# Side-chain changes in a minibinder for a peptidyl-prolyl cis-trans isomerase

The target is a peptidyl-prolyl cis-trans isomerase with the sequence: MTQAKAGDTLHLHYTGKLDDGSVFDSSQGREPLSFTLGSGQIIPGLDKGVTGMEEGEKRTVRVEPEEAYGEHHPERMQAVDRANIPDDIPTEPGTQLQVQTQDGQTVNVTVAEANEKELVLDANHPLAGKALTFDVELVKIDA

The starting minibinder is: QKESSRLLQIQLYYLLLKLSLVDREEEVKFAKRRGASEEEIRELEKDLEEVAKILEEFERIMGDEEKAEEMMKLFSPLSPFHRSSNMHIKLYAR

Computed backbone of the complex, before any changes:
């Protein structure tokens, strides 16, 4: 029986869930995710968690923040003056915005808080600080 | 309106500098965890120290918009080792 090992290309269906049961990502309705095991193409905890799987195997993999998207860093948050934010930009909490430098570098931020004077922008990955649970099915191994 | 956006530019630049610092801190942690060579760790720590100095100086002067703008011209916030002659930072809805 062939088991998934480093260097293999895997085709994997997954559903990713947070501790509150909400789904943050899923391959349902799409092609299986294709990646090379051990190559750094996916978060480390999932890479470890699917190692040794056989074709057709289903597994539930828990990934702690250290092996997923890391800690939530308060330093990646910044209060900015609301008065100078362009009127055409929505500013409700939860709004996703992009900060772009003139040289073309981009950073995604989320509005974490808003009041009359300030917005608090959060540049953490949306899943930073969160443990993730993946229900996976290994569809195929291309060794 | 250029003058009313100056404070926003400074605040967004500050955010980008803080991100640069956190990213380099995480790079050092990751290198140590995976057992990288002492030479690689030393280089990463050197880069981290340089960004930390830039951030510390910016925090000291950012209340003075003219000094902040001058410093912003010297250092790209996401790649502080590269000079930028004119950094203009924009905010977009996604």

All structures and binding effects described here come from computer modelling, not from measurement.

## The binder's strand and its flanking loops

The first variant combines V22W, Y92V and R94L. V22, in the binder's first helix, rests against target H73. Binder Y92 pairs its backbone with target Q98 and hydrogen-bonds to Q100, while the terminal R94 pairs with target Q96 and touches L97, Q98 and N108. Predicted binding is essentially unchanged, so the starting design remains the parent sequence. W22 reaches target E75 and R76, but the hydrogen bonds from positions 92 and 94 to Q100 and Q96 disappear. Gains and losses may cancel.

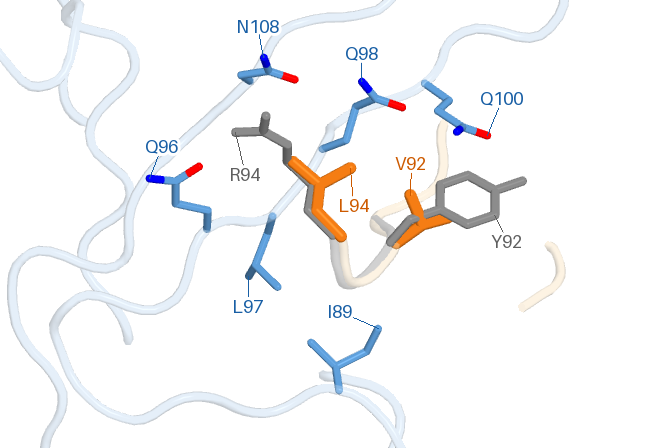
R94L and Y92V beside target Q96, L97, Q98 and Q100, with old side chains gray, new ones orange and target residues blue. Here and below, any dashes link polar atoms that lie close in one sampled model; the text goes by what most predictions agree on, which may be fewer bonds.

Y92V next appears with Q11K and H88D. Binder Q11 touches target V80 and hydrogen-bonds to the D81 backbone, and binder H88 pairs with target Q102. This variant is a better predicted binder and becomes the parent sequence. K11 lies along target Q78 and V80, while D88 and V92 preserve the backbone pairing. Binder L15 and L91 gain target A123 and L121, although L7 and A93 each lose a contact. Lysine's long aliphatic stem and valine's preference for strands may help, but no change is isolated.

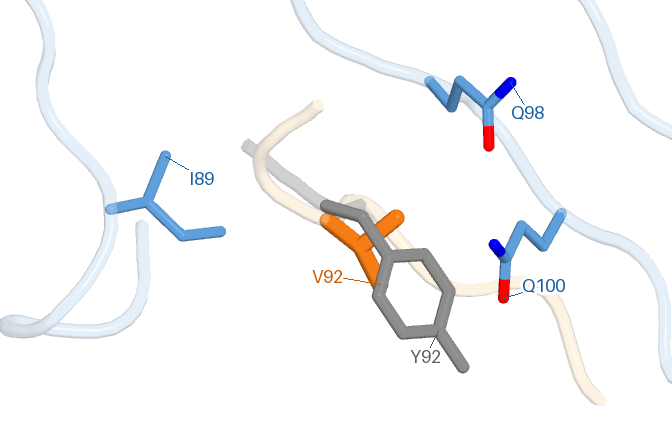
Y92V beside target Q98 and Q100.

## Aliphatic residues of the helix and strand

L15Y, D23E and L78W alter a helix leucine lying against target R76, Q78 and A123, an aspartate salt-bridged to R76, and a loop leucine touching target Q105. The modelled interaction gets much weaker. No reliable binding arrangement emerges, so there are no new contacts to interpret. The aromatic rings may be too bulky, or the longer glutamate may misplace its charge.

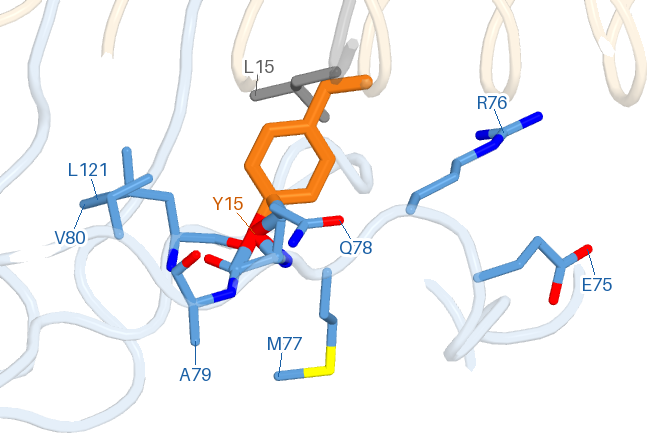
L15Y among target R76, M77, Q78 and L121.

Another variant carries L7I, I89S and L91R. Binder L7 only grazes target N84, and binder I89 brushes target V99 to T101, whereas L91 nestles among the target's I89, L97 and L121. The combination is predicted to bind far worse and cannot be placed with confidence. Forcing a charged arginine into that hydrophobic patch is a plausible cause.

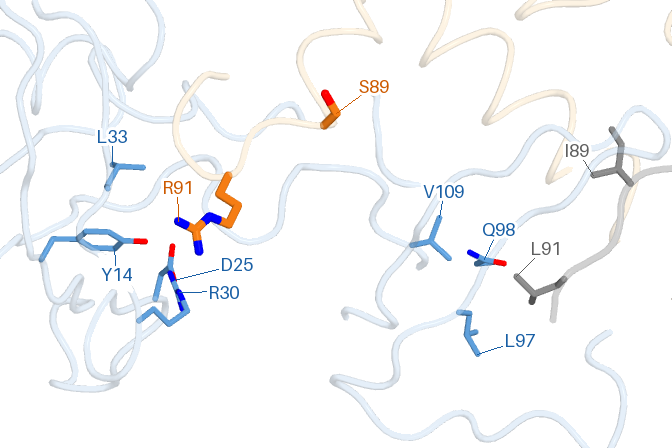
L91R and I89S, overlaid on the parent's pose, with target residues including L97, Q98 and V109.

L7V, L8I and I89L revisit the two lightly touching positions and add binder L8, which contacts target V80, N84 and I85. The result is a far poorer predicted binder, again without a dependable pose. The contacts offer no explanation, though two adjacent β-branched residues could destabilize the helix even while preserving its hydrophobicity.

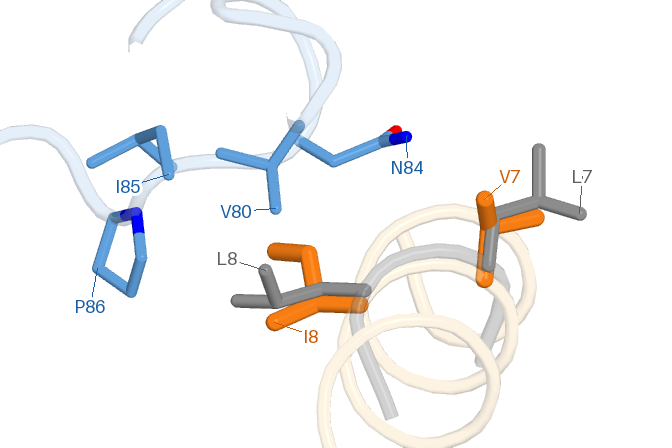
L8I and L7V, overlaid on the parent's pose, near target V80, N84, I85 and P86.

L19V, N86G and K90Y span the binder's helix, loop and strand. L19 contacts target R76, V107 and A123, N86 leans on target Q102, and K90 pairs its backbone with target Q100. Together the changes are predicted to boost binding, and all three enter the parent sequence. Y90 adds packing against Q100, whereas V19 retains only R76 and G86 scarcely reaches Q102. Nearby, binder L15 trades target A123 for M77, L78 gains target V107, and L91 loses target I89. An aromatic ring lying against glutamine could explain the gain, although the two smaller residues may also let the interface settle.

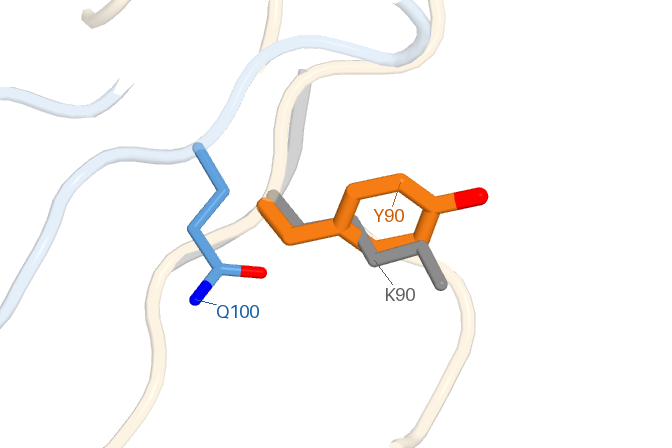
K90Y beside target Q100.

## Contacts along the target's E75–N84 and Q96–Q102 segments

The next changes are K18R, L44A and R94Q. Binder K18 touches target E75 and hydrogen-bonds to Q78 and the M77 backbone. L44, in the second helix, has no persistent target contact, and R94 pairs with target Q96. The modelled interaction is about as strong as before, and the parent sequence stands. R18 adds a bond to the E75 backbone, but binder Y14 leaves Q78. Q94 exchanges its Q96 bonds for bonds to target L97 and N108, suggesting an even trade.

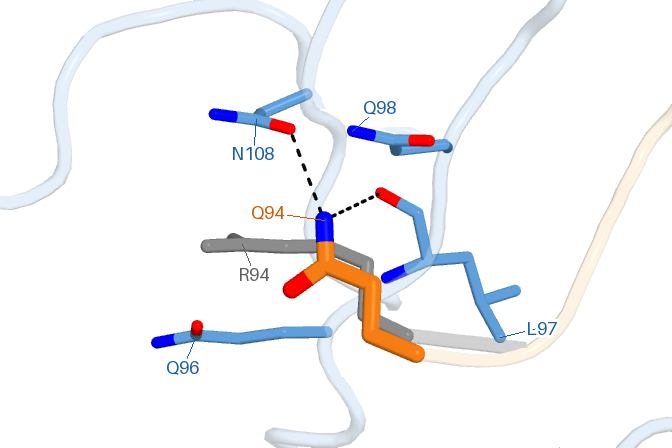
R94Q among target Q96, L97, Q98 and N108.

L8N, V22R and V92F replace the binder's leucine at target V80, N84 and I85, its valine at H73 and R76, and its valine at Q98 and Q100. This set is predicted to diminish binding sharply. N8 bonds to the target D81 backbone but gives up N84 and I85, R22 touches only R76, and F92 loses its packing on Q98. Lost hydrophobic contact at position 8 and repulsion between the arginines are both credible causes.

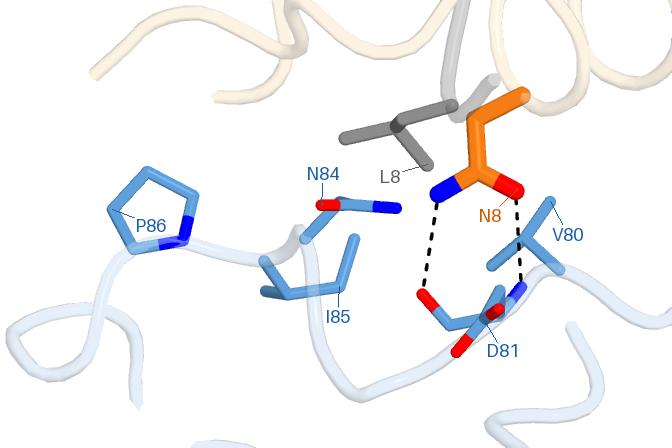
L8N near target V80, D81, N84 and I85.

K18R and R94Q return with S85K, which replaces a binder loop serine that skims target D103. Predicted binding hardly moves, and nothing is carried forward. R18 again bonds to target E75, M77 and Q78, Q94 bonds to target N108, and K85 finds no lasting partner. A nearby acidic residue is apparently not enough to secure a salt bridge.

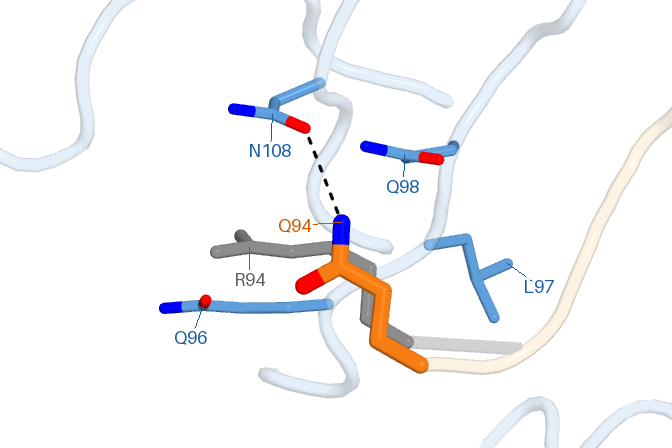
R94Q with target Q96 to Q98 and N108.

In the variant with K2R, D88E and L91V, the original K2 has no stable target contact, binder D88 pairs with target Q102, and L91 sits on target L97 and L121. The variant is predicted to bind worse. R2 stays free and E88 keeps the pairing, but V91 no longer reaches L121, and binder S5 loses target N84. Valine may be too short for the patch, although the preceding variant loses the same L121 contact without evident cost.

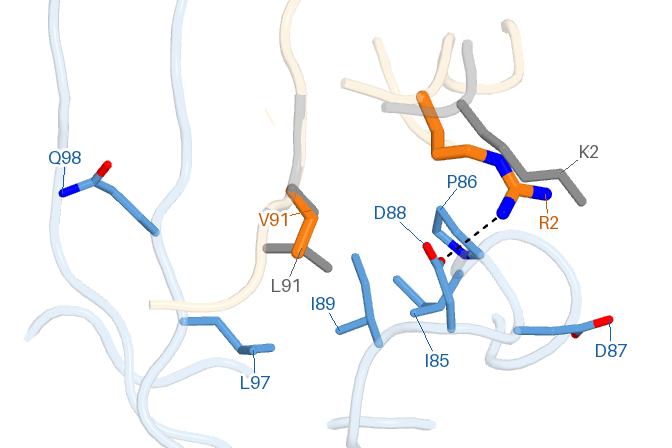
L91V and K2R, with target residues including I85, I89 and L97.

Y14H, L15A and L91Q affect the binder's tyrosine on target Q78, its leucine across R76 to Q78, and its leucine on L97 and L121. The modelled interaction becomes far weaker, leaving no trustworthy pose. Removing hydrophobic bulk from helix and strand at once probably loosens both.

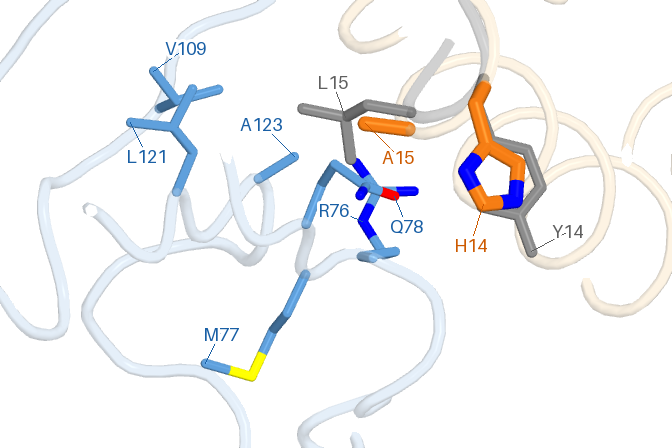
L15A and Y14H, overlaid on the parent's pose, near target R76, M77, Q78 and A123.

K2R and L7A, at binder positions with little or no target contact, are then combined with K18R, at the lysine facing target E75, M77 and Q78. The variant is predicted to bind about as well as the parent sequence, which is retained. A7 still only grazes target N84. R18 again gains the E75 backbone bond while binder Y14 loses Q78, a recurring exchange that may explain why arginine brings no net benefit.

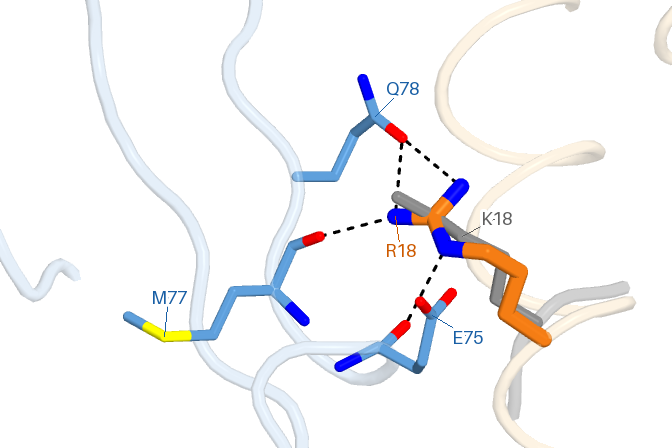
K18R beside target E75, M77 and Q78.

## The binding face of the first helix

K2L, L16M and E26M involve one closely packed binder residue, L16, which meets target V99 and V107. K2 is free, and E26 just brushes target H73. This is a poorer predicted binder, even though M16 extends its contacts to target T101 and Q105 while L2 and M26 add none. The contacts do not explain the decline; methionine's flexibility or the replacement of surface charges with greasy groups might.

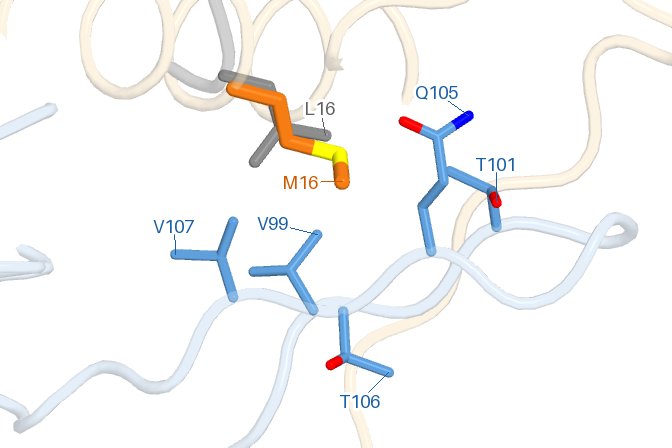
L16M among target V99, T101, Q105 and V107.

K11Y, Y14Q and K18Q all replace binder residues that contact target Q78, the first two by packing and the third through a hydrogen bond. They are predicted to diminish binding greatly. Y11 keeps target Q78 and V80, and Q14 bonds to Q78, but Q18 merely touches target E75. Losing the lysine's bonds to M77 and Q78 is a likely contributor, since arginine preserves them and is tolerated.

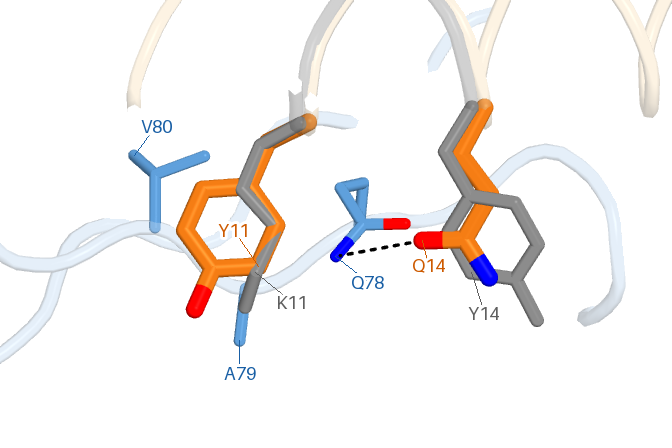
K11Y and Y14Q beside target Q78, A79 and V80.

L8K, D23N and L91A alter the binder's leucine at target V80, N84 and I85, its salt bridge to R76, and its leucine at L97 and L121. The variant is predicted to bind much worse and docks differently. K8 forms salt bridges with target D81 and E118, N23 has no steady partner, and A91 pairs with target Q41. These new bonds apparently cannot replace the original anchors.

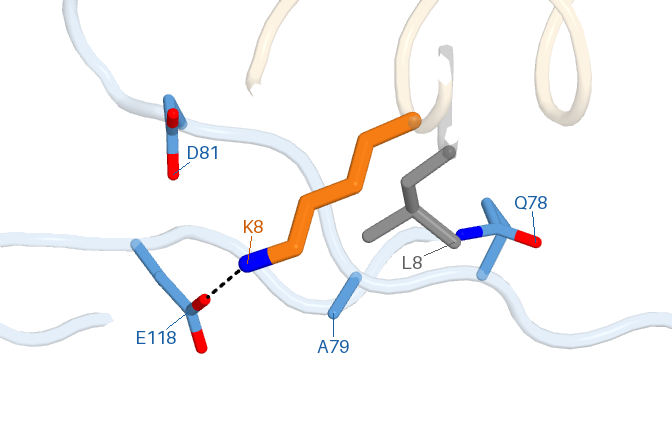
L8K near target D81 and E118, with the parent binder overlaid on the new pose.

L16V, S85Q and I89S replace the binder's leucine on target V99 and V107, its serine near D103, and its isoleucine that lightly touches V99 and Q100. The modelled interaction gets much weaker. The binder shifts, V16 trades V99 for target T101, and neither Q85 nor S89 holds a contact. Valine may fit the helix poorly, or binder I89 may support the binder's own fold.

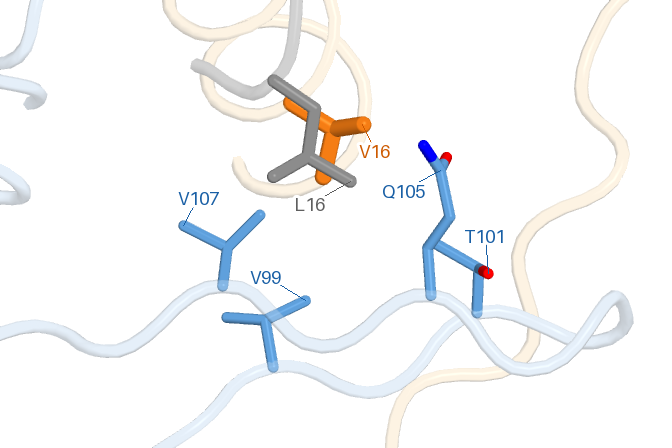
L16V among target V99, T101, Q105 and V107.

## The interface as a whole

The best design carries Q11K, L19V, N86G, H88D, K90Y and Y92V, and is predicted to bind far better than the starting design.

Its sequence is: QKESSRLLQIKLYYLLLKVSLVDREEEVKFAKRRGASEEEIRELEKDLEEVAKILEEFERIMGDEEKAEEMMKLFSPLSPFHRSSGMDIYLVAR

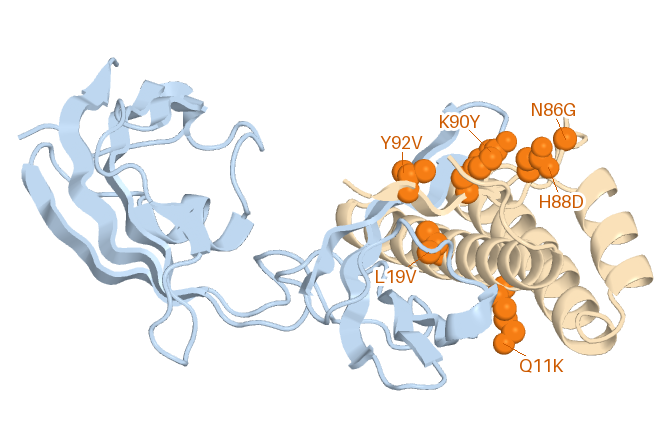
The final complex, with the target pale blue, the binder pale orange and side chains that differ from the start as orange spheres.

The predictions favor a binder that lays a helix along target H73 to I85 and pairs the backbone of positions 88, 90, 92 and 94 with target Q102, Q100, Q98 and Q96. Because changes come in groups, individual preferences remain inferences. Leucine appears best at binder positions 8, 15, 16 and 91, facing target V80 and I85, R76 to Q78, V99 and V107, and L97 and L121, respectively. The favored polar contacts come from a positively charged hydrogen-bond donor at 18 and an aspartate at 23 opposite target R76. Binder K11, Y90 and V92 accompany the predicted gains and all lie against target glutamines, while position 94 tolerates several side chains.

The predictions argue against shrinking, enlarging or adding polarity to the four leucines, putting β-branched residues at 8 or 16, and neutralizing 18 or 23. They also favor keeping binder I89: despite its slight contact with the target, every variant that replaces it is predicted to bind far worse.